# Editing a minibinder against a pyridoxamine 5'-phosphate oxidase domain protein

The target is a pyridoxamine 5'-phosphate oxidase N-terminal domain-containing protein from a Cellvibrionales bacterium: MDIYQQLADEATVSLATQKRDGSQILTPLWLAGHDGKLYMRTIKGSAKVLRITNFPKVSLAACTWEGDITGQRHDAVARLMSADESLISAAEVALQAKYGAERTKMTLMMAQQGTALCYLELSLMD

The starting binder has 65 residues: MSPEEIYERVEEKVRKKFGGPKKEPKLEELLKILFKFFKKVKGKTSEKTFIFLMQFFLEEVYDYD

This is the structural model for those sequences.
């Protein structure tokens, strides 16, 4: 099973984003695969999104639901998707198919609190 | 585990990762919102998903650049 498929099958994946001083922040996130790329949904304007716009090179590793690393870390390029991209619907479908009712509950609660969301596309670098 | 016990464990882990929140006055307001949110989901989702959601929202408060 290739690295793309291994990560796409993991329940939670740790995203490492880089700060200006070169240190990294590890964030456990839900992710899904579509057409050889990986997709995450997160909060618009969050610090991790700002770090990605400054430093698009990131890395991914399998992790527990608590964020403890369980696999090798793999380099990737992260892209903040524009809100009008048609590919967002494919990313949303893939995430919803993977996480189902648990993700529906999260989405409803985030909408109730007025939380704005965005999508990240992750391209593995080998 | 009770929602309070899970919160304490997760918050401690998040605090160690980020060094704690810099804007302490907002922490009390956020905690109230998070407790209400977590109480709504506790009996409706798995404990693993509950912990993940708590981490996701707490990190948004503690993670600032």
């Amino acid at each position: 099973m290739d690295i793309y498929q291994q990560l796409a099958d993991e329940a939670t994946v740790s995203l490492a984003t880089q700060k200006r001083d070169g240190s990294q922040i590890l964030t456990p996130l839900w992710l899904a695969g579509h057409d050889g790329k990986l997709y995450m949904r997160t909060i618009k304007g969050s610090a991790k999104v700002l770090r990605i716009t400054n430093f698009p090179k990131v890395s991914l590793a399998a992790c527990t639901w608590e964020g403890d690393i369980t696999g090798q870390r793999h380099d990737a390029v992260a892209r903040l998707m524009s809100a009008d991209e048609s590919l967002i619907s494919a990313a949303e479908v893939a995430l919803q198919a993977k996480y189902g009712a648990e993700r529906t509950k999260m989405t409803l609660m985030m909408a109730q609190q007025g939380t704005a969301l965005c999508y990240l596309e992750l391209s593995l670098m080998d | 585990m009770s929602p309070e016990e899970i919160y304490e464990r997760v918050e401690e882990k998040v605090r160690k990762k980020f060094g704690g929140p810099k804007k302490e006055p907002k922490l009390e307001e956020l905690l109230k919102i998070l407790f209400k949110f977590f109480k709504k989901v506790k009996g409706k989702t798995s404990e693993k998903t509950f912990i993940f959601l708590m981490q996701f929202f707490l990190e948004e408060v503690y993670d600032y650049d």

The binder initially rests mainly on its third helix. On the target, this helix meets the aromatic Trp30 and Trp65, a nonpolar patch including Ile43, Met106 and Met110, and the basic Lys48 and Arg51.

All structures and binding effects here come from computation, not experiment. Each candidate is compared with the parent sequence, the best design so far. Edited residues belong to the binder, and their contact partners to the target.

## Candidate 1

The edits are methionine in place of Leu30, which has no steady target contact, and glutamine in place of Ile51, which packs on target Trp65. The calculation strongly favors the pair, which is carried forward.

Gln51 stays on Trp65, but the pose shifts. Binder Ile6, Arg9 and Val10 now also meet Trp65, while hydrogen bonds to the backbone of target Leu26 and Glu66 disappear. Fuller burial of the tryptophan may explain the gain, though neither edit is isolated.

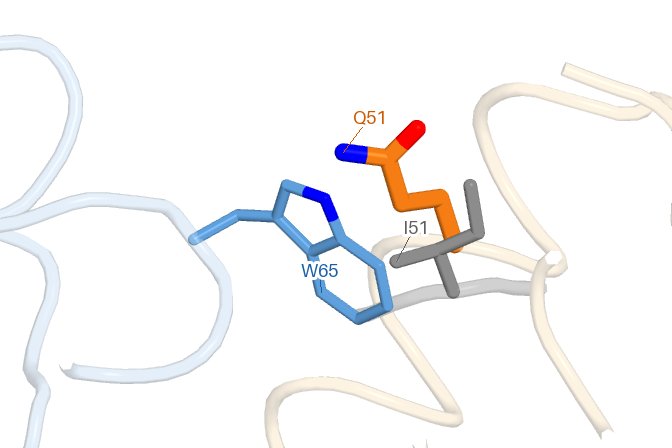
Glutamine in place of Ile51 beside Trp65, with the old binder laid onto the new pose (old side chain gray, new orange, target blue). Only one of the repeated predictions is pictured each time, with dashes for its possible hydrogen bonds; only those that persist from model to model count as bonds in the text.

## Candidate 2

Asparagine goes in place of Phe52, which touches target Trp30, Glu102 and Arg103. This is disfavored by the calculation. Asn52 keeps only Trp30, and binder Glu60 loses its salt bridge to target Lys48. In this setting, the smaller side chain apparently leaves lost contacts unreplaced.

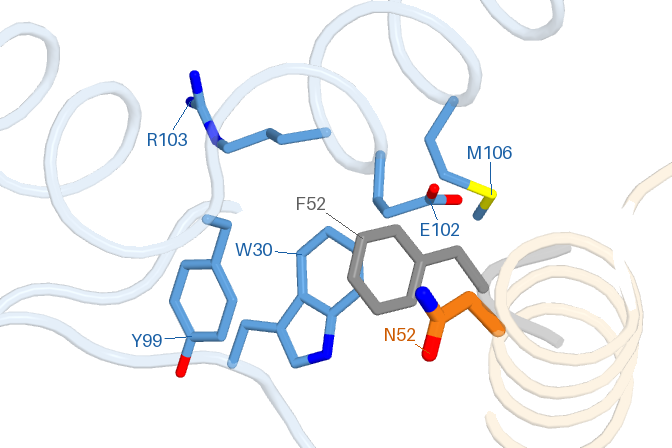
Asparagine in place of Phe52, near target Trp30, Glu102 and Arg103.

## Candidate 3

This candidate has threonine in place of Ser46, which hydrogen-bonds to target Glu102, and tyrosine in place of Phe56, which lies on Ile43, Met106 and Met110. It is strongly disfavored, and no reliable pose emerges. A hydroxyl may suit that nonpolar patch poorly, but the threonine could also be responsible.

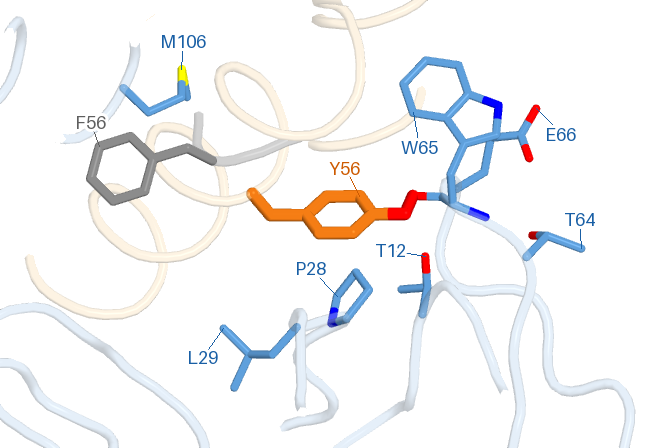
Tyrosine in place of Phe56, with target Leu29, Trp65 and Met106.

## Candidate 4

The edit is serine in place of Asp65, which forms a salt bridge with target Lys19. The calculation strongly disfavors it and cannot place the binder with confidence. The terminal side chain's negative charge probably helps anchor it at this basic edge.

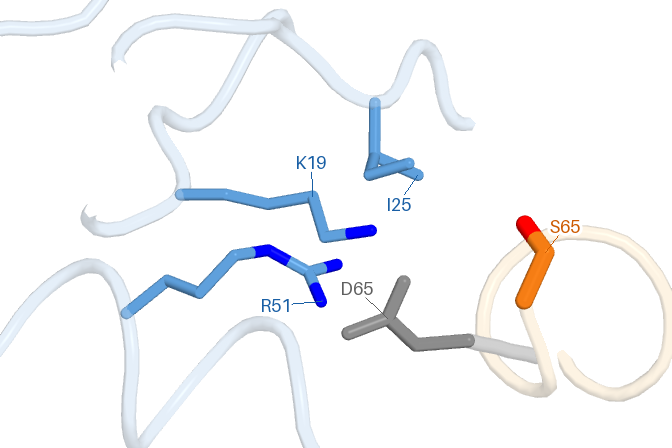
Serine in place of Asp65, with target Lys19, Ile25 and Arg51.

## Candidate 5

Here asparagine stands in place of Gly43, a loop residue without steady contacts, and tyrosine in place of Phe52, which meets target Trp30, Glu102 and Arg103. The pair is disfavored.

Tyr52 packs on Leu29, Trp30 and Met106 and hydrogen-bonds to the Trp30 backbone. However, binder Tyr62 leaves target Thr27 and binder Asp65 leaves Lys19, losses that may outweigh the new bond.

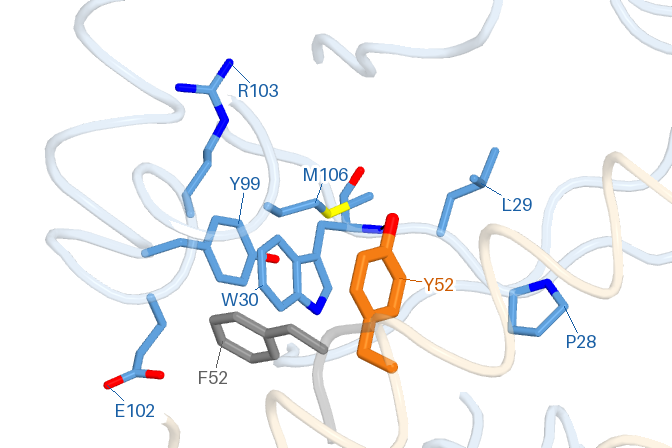
Tyrosine in place of Phe52, near target Leu29, Trp30 and Met106.

## Candidate 6

Methionine goes in place of Val41, which touches target Met109, and phenylalanine in place of Asp63, which pairs with target Lys48 and Arg51 and hydrogen-bonds to the backbone of Ala47 and Lys48. Strongly disfavored by the calculation, the candidate has no dependable pose. A phenyl ring can reproduce none of the carboxylate's bonds, making it the likelier cause.

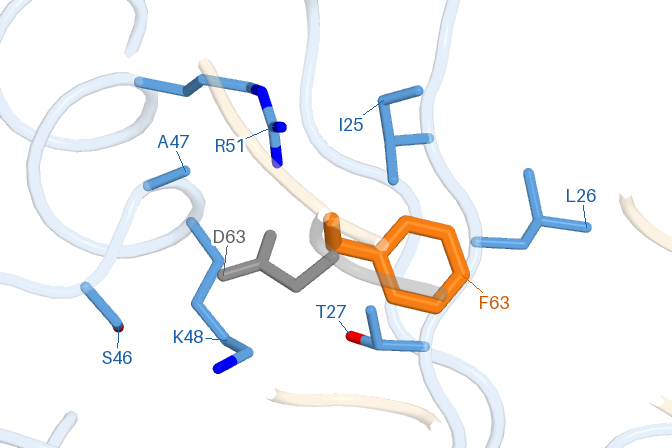
Phenylalanine in place of Asp63, laid onto the earlier design's pose near target Ala47, Lys48 and Arg51.

## Candidate 7

The edit is leucine in place of Tyr62, which packs on target Thr27 and Pro28 and hydrogen-bonds to the Glu66 backbone. The calculation favors it, and it joins the parent sequence.

Leu62 retains only Pro28. Elsewhere, some packing is lost, but binder Thr49 bonds to target Lys105, Gln55 bonds to the Trp65 backbone, and Phe56 reaches Met109. The smaller side chain may let the helix settle better.

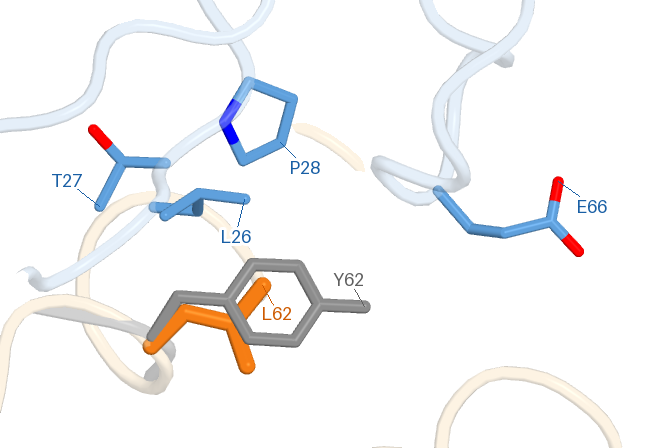
Leucine in place of Tyr62, near target Thr27, Pro28 and Glu66.

## Candidate 8

Histidine goes in place of Gln55, which hydrogen-bonds to target Thr12, Trp30 and the Trp65 backbone, and tyrosine in place of Phe56, which lies on Ile43, Met109 and Met110. The result is strongly disfavored. His55 loses the bond to Thr12 and Tyr56 loses Met109. Either loss could contribute, as could the added hydroxyl.

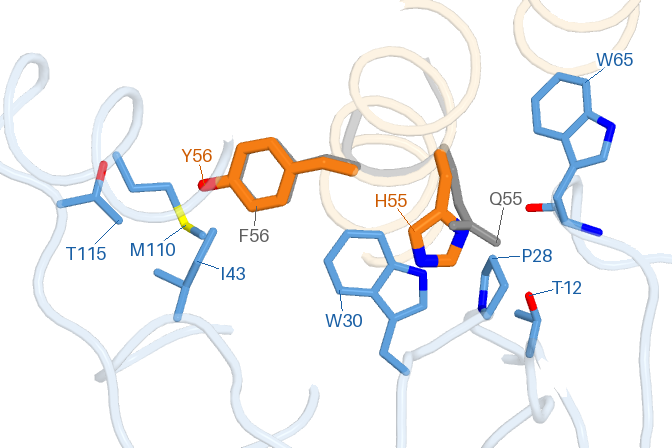
Histidine in place of Gln55 and tyrosine in place of Phe56, near target Thr12, Trp30, Ile43 and Met110.

## Candidate 9

Aspartate is tried in place of Gly43, which makes no lasting target contact. The calculation disfavors it. Asp43 makes none either, so contacts offer no explanation. Since the asparagine candidate also fares worse, the loop may need glycine's backbone freedom.

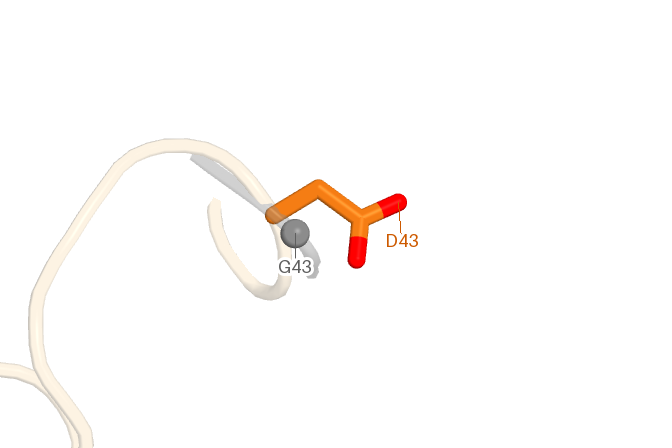
Aspartate in place of Gly43, with no target residue close enough to draw.

## Candidate 10

This candidate has glutamate in place of Lys36, which lacks steady contacts, and serine in place of Phe52, which touches target Trp30 and Glu102. The calculation is about indifferent, and the parent sequence stays.

Ser52 meets Trp30 and Met106, while binder Asp65 trades target Arg51 for Lys19. A ring at position 52 appears dispensable here.

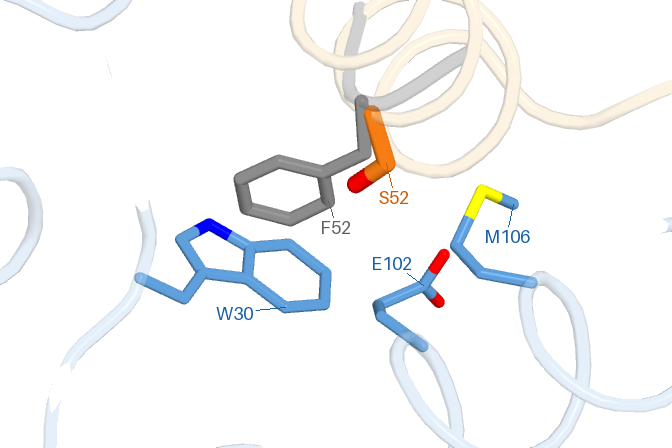
Serine in place of Phe52, near target Trp30, Glu102 and Met106.

## Candidate 11

Glutamine goes in place of Glu59, which touches target Leu29, hydrogen-bonds to Thr42 and forms a salt bridge with Lys48. Neither favored nor disfavored, the edit is not kept. Gln59 packs instead on Pro28, Leu29 and Trp30, perhaps offsetting the lost polar bonds.

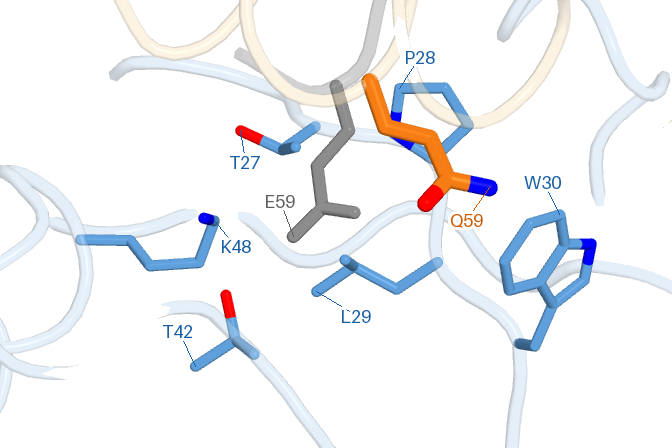
Glutamine in place of Glu59, near target Pro28, Trp30, Thr42 and Lys48.

## Candidate 12

The edits are glycine in place of Met54, which grazes target Trp65, and asparagine in place of Leu62, which rests on Pro28. Together they are strongly disfavored by the calculation.

Asn62 touches Thr27 and Pro28, but binder Val10 leaves Trp65 and Phe56 leaves Met109. Glycine may destabilize the helix, or asparagine may be too polar for its position.

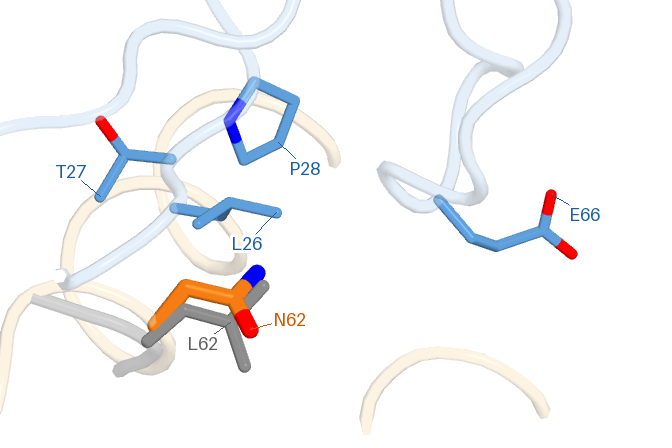
Asparagine in place of Leu62, near target Thr27 and Pro28.

## Candidate 13

Valine goes in place of Thr45, a loop residue with no steady contact, and asparagine in place of Phe52, which packs on target Trp30 and Glu102. The calculation favors this pair, and both edits are retained.

Asn52 packs on Trp30 and Met106 and hydrogen-bonds to Glu102, a bond absent in candidate 2. Binder Gln55 gives up its bonds to Trp30 and Trp65 but packs on Thr12 and Pro28. Val45 still has no steady contact. The asparagine's different fate may reflect Val45, the inherited Leu62, or both.

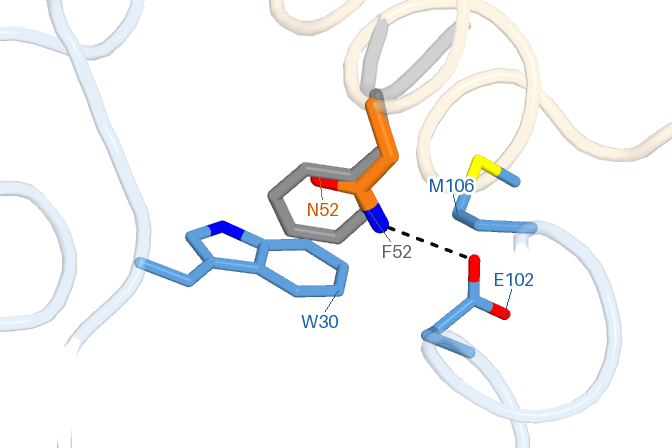
Asparagine in place of Phe52, with target Trp30, Glu102 and Met106.

## Candidate 14

This candidate carries alanine in place of Val10, which packs on target Trp65, and glutamine in place of Glu60, which touches Ile43 and pairs with Lys48. It is strongly disfavored, leaving the pose uncertain. Reduced cover for the tryptophan, the lost charge, or both could be responsible.

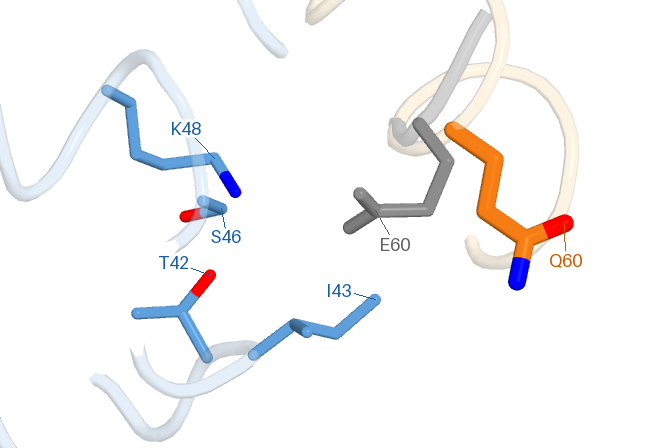
Glutamine in place of Glu60, near target Ile43 and Lys48.

## Candidate 15

Alanine goes in place of Leu34, a second-helix residue without steady target contact. The calculation strongly disfavors the edit and finds no convincing pose. Interface contacts cannot explain this; the leucine probably supports the binder's own core.

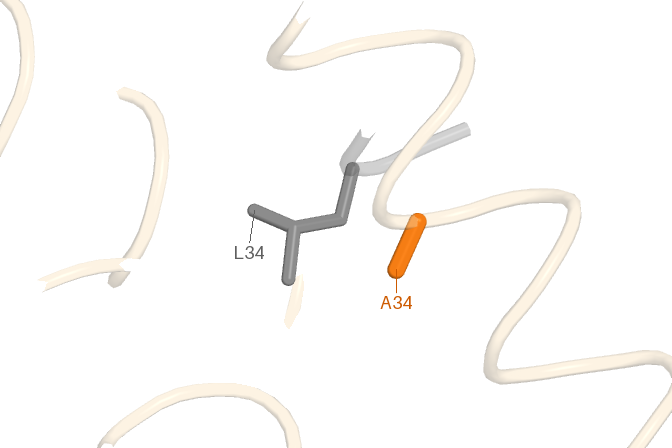
Alanine in place of Leu34, with no target residue near enough to show.

## Candidate 16

The edits are isoleucine in place of Gln51, which lies on target Trp65, and tryptophan in place of Asp63, which bonds to target Ala47, Lys48 and Arg51. The pair is strongly disfavored, with no trustworthy pose. An aromatic ring again seems ill-suited to that basic site, although undoing an edit from candidate 1 may also cost.

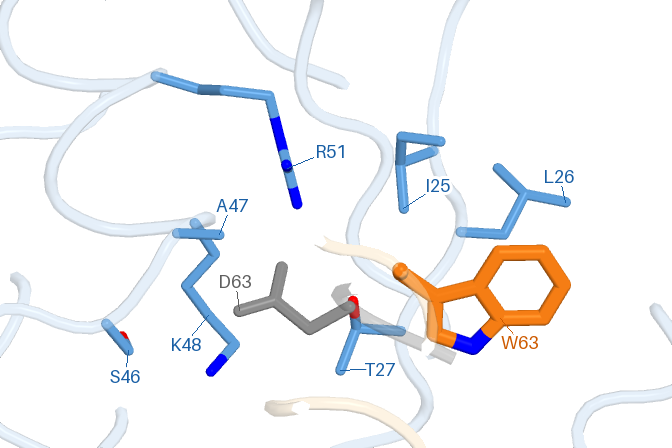
Tryptophan in place of Asp63, with target Ala47, Lys48 and Arg51.

## Candidate 17

Tyrosine goes in place of Phe38, which has no steady contact, and in place of Leu53, which packs on target Met106 and Met109. The calculation shows no clear preference, so the parent sequence stands. Tyr53 keeps both methionines, suggesting room for a larger side chain, although binder Phe37 loses Met109.

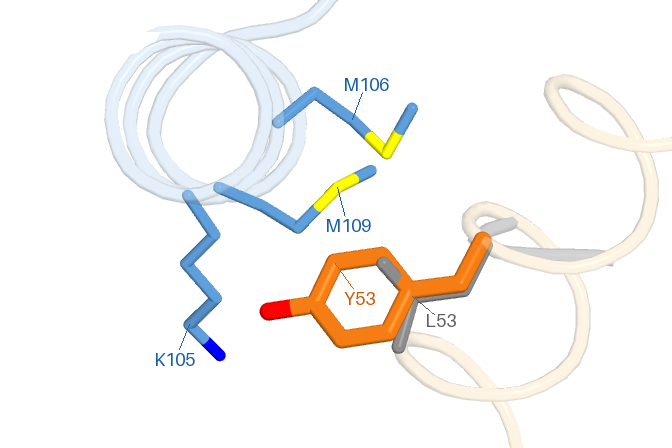
Tyrosine in place of Leu53, near target Lys105, Met106 and Met109.

## Candidate 18

Here asparagine stands in place of Gln55, which bonds to target Thr12 and touches Pro28 and Trp65, and tyrosine in place of Phe56, which lies on Ile43 and Met110. The calculation strongly disfavors them and settles on no reliable pose. Tyr56 has now accompanied three large setbacks, though never alone, and the shorter asparagine may also fall short of Thr12.

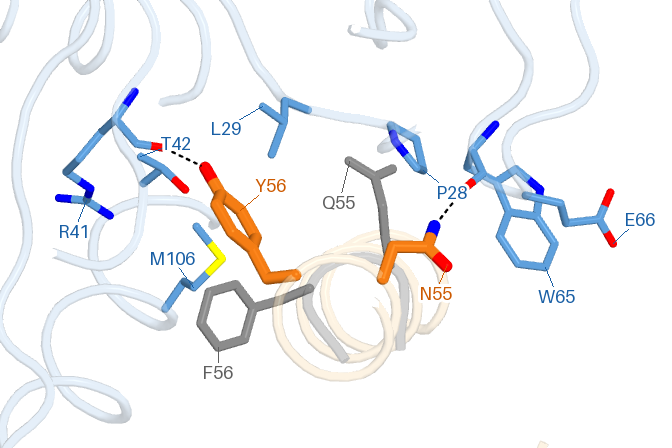
Asparagine in place of Gln55 and tyrosine in place of Phe56, with target Pro28, Leu29, Trp65 and Met106.

## Candidate 19

The edit is glutamine in place of Glu60, which packs on target Ile43 and forms a salt bridge with Lys48. The calculation rates it about level, and it is not adopted. Gln60 keeps Ile43 without the salt bridge, which therefore seems expendable. The setback in candidate 14 probably stems from Ala10, alone or in combination.

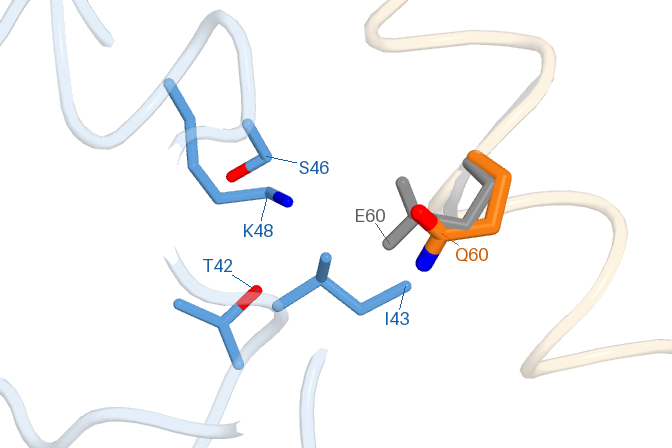
Glutamine in place of Glu60, with target Thr42, Ile43 and Lys48.

## The final design and the target's preferences

The best design is candidate 13: MSPEEIYERVEEKVRKKFGGPKKEPKLEEMLKILFKFFKKVKGKVSEKTFQNLMQFFLEEVLDYD

It carries Met30, Val45, Gln51, Asn52 and Leu62. The calculation strongly favors it over the start and predicts its interface with confidence.

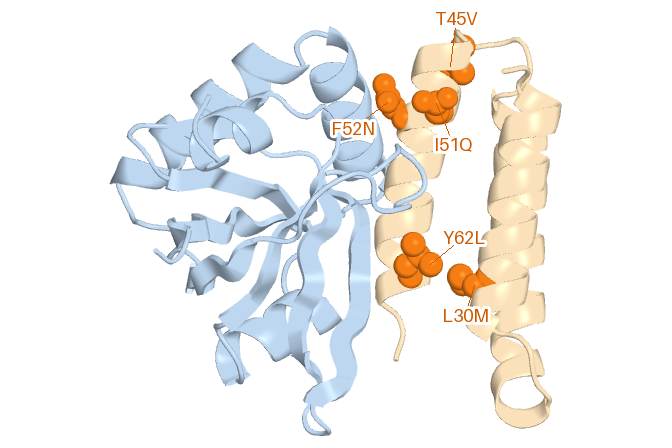
The final complex, with the target pale blue, the binder pale orange and side chains that differ from the start as orange spheres.

The predictions favor enclosing target Trp65 with binder Ile6, Val10, Gln51 and Gln55, and covering target Ile43, Met106, Met109 and Met110 with the nonpolar Leu53 and Phe56. At the basic edge formed by target Lys19, Lys48 and Arg51, they favor acidic side chains at binder positions 63 and 65, whereas the charge at 59 or 60 can be removed singly. Leucine is preferred to tyrosine at 62. Position 52 depends on context, with asparagine bonding to target Glu102 in the best design.

The predictions argue against neutralizing binder Asp65, shrinking Leu34 or replacing Gly43. On evidence from paired edits only, they also argue against aromatic rings at 63, tyrosine at 56, alanine at 10, and histidine or asparagine at 55.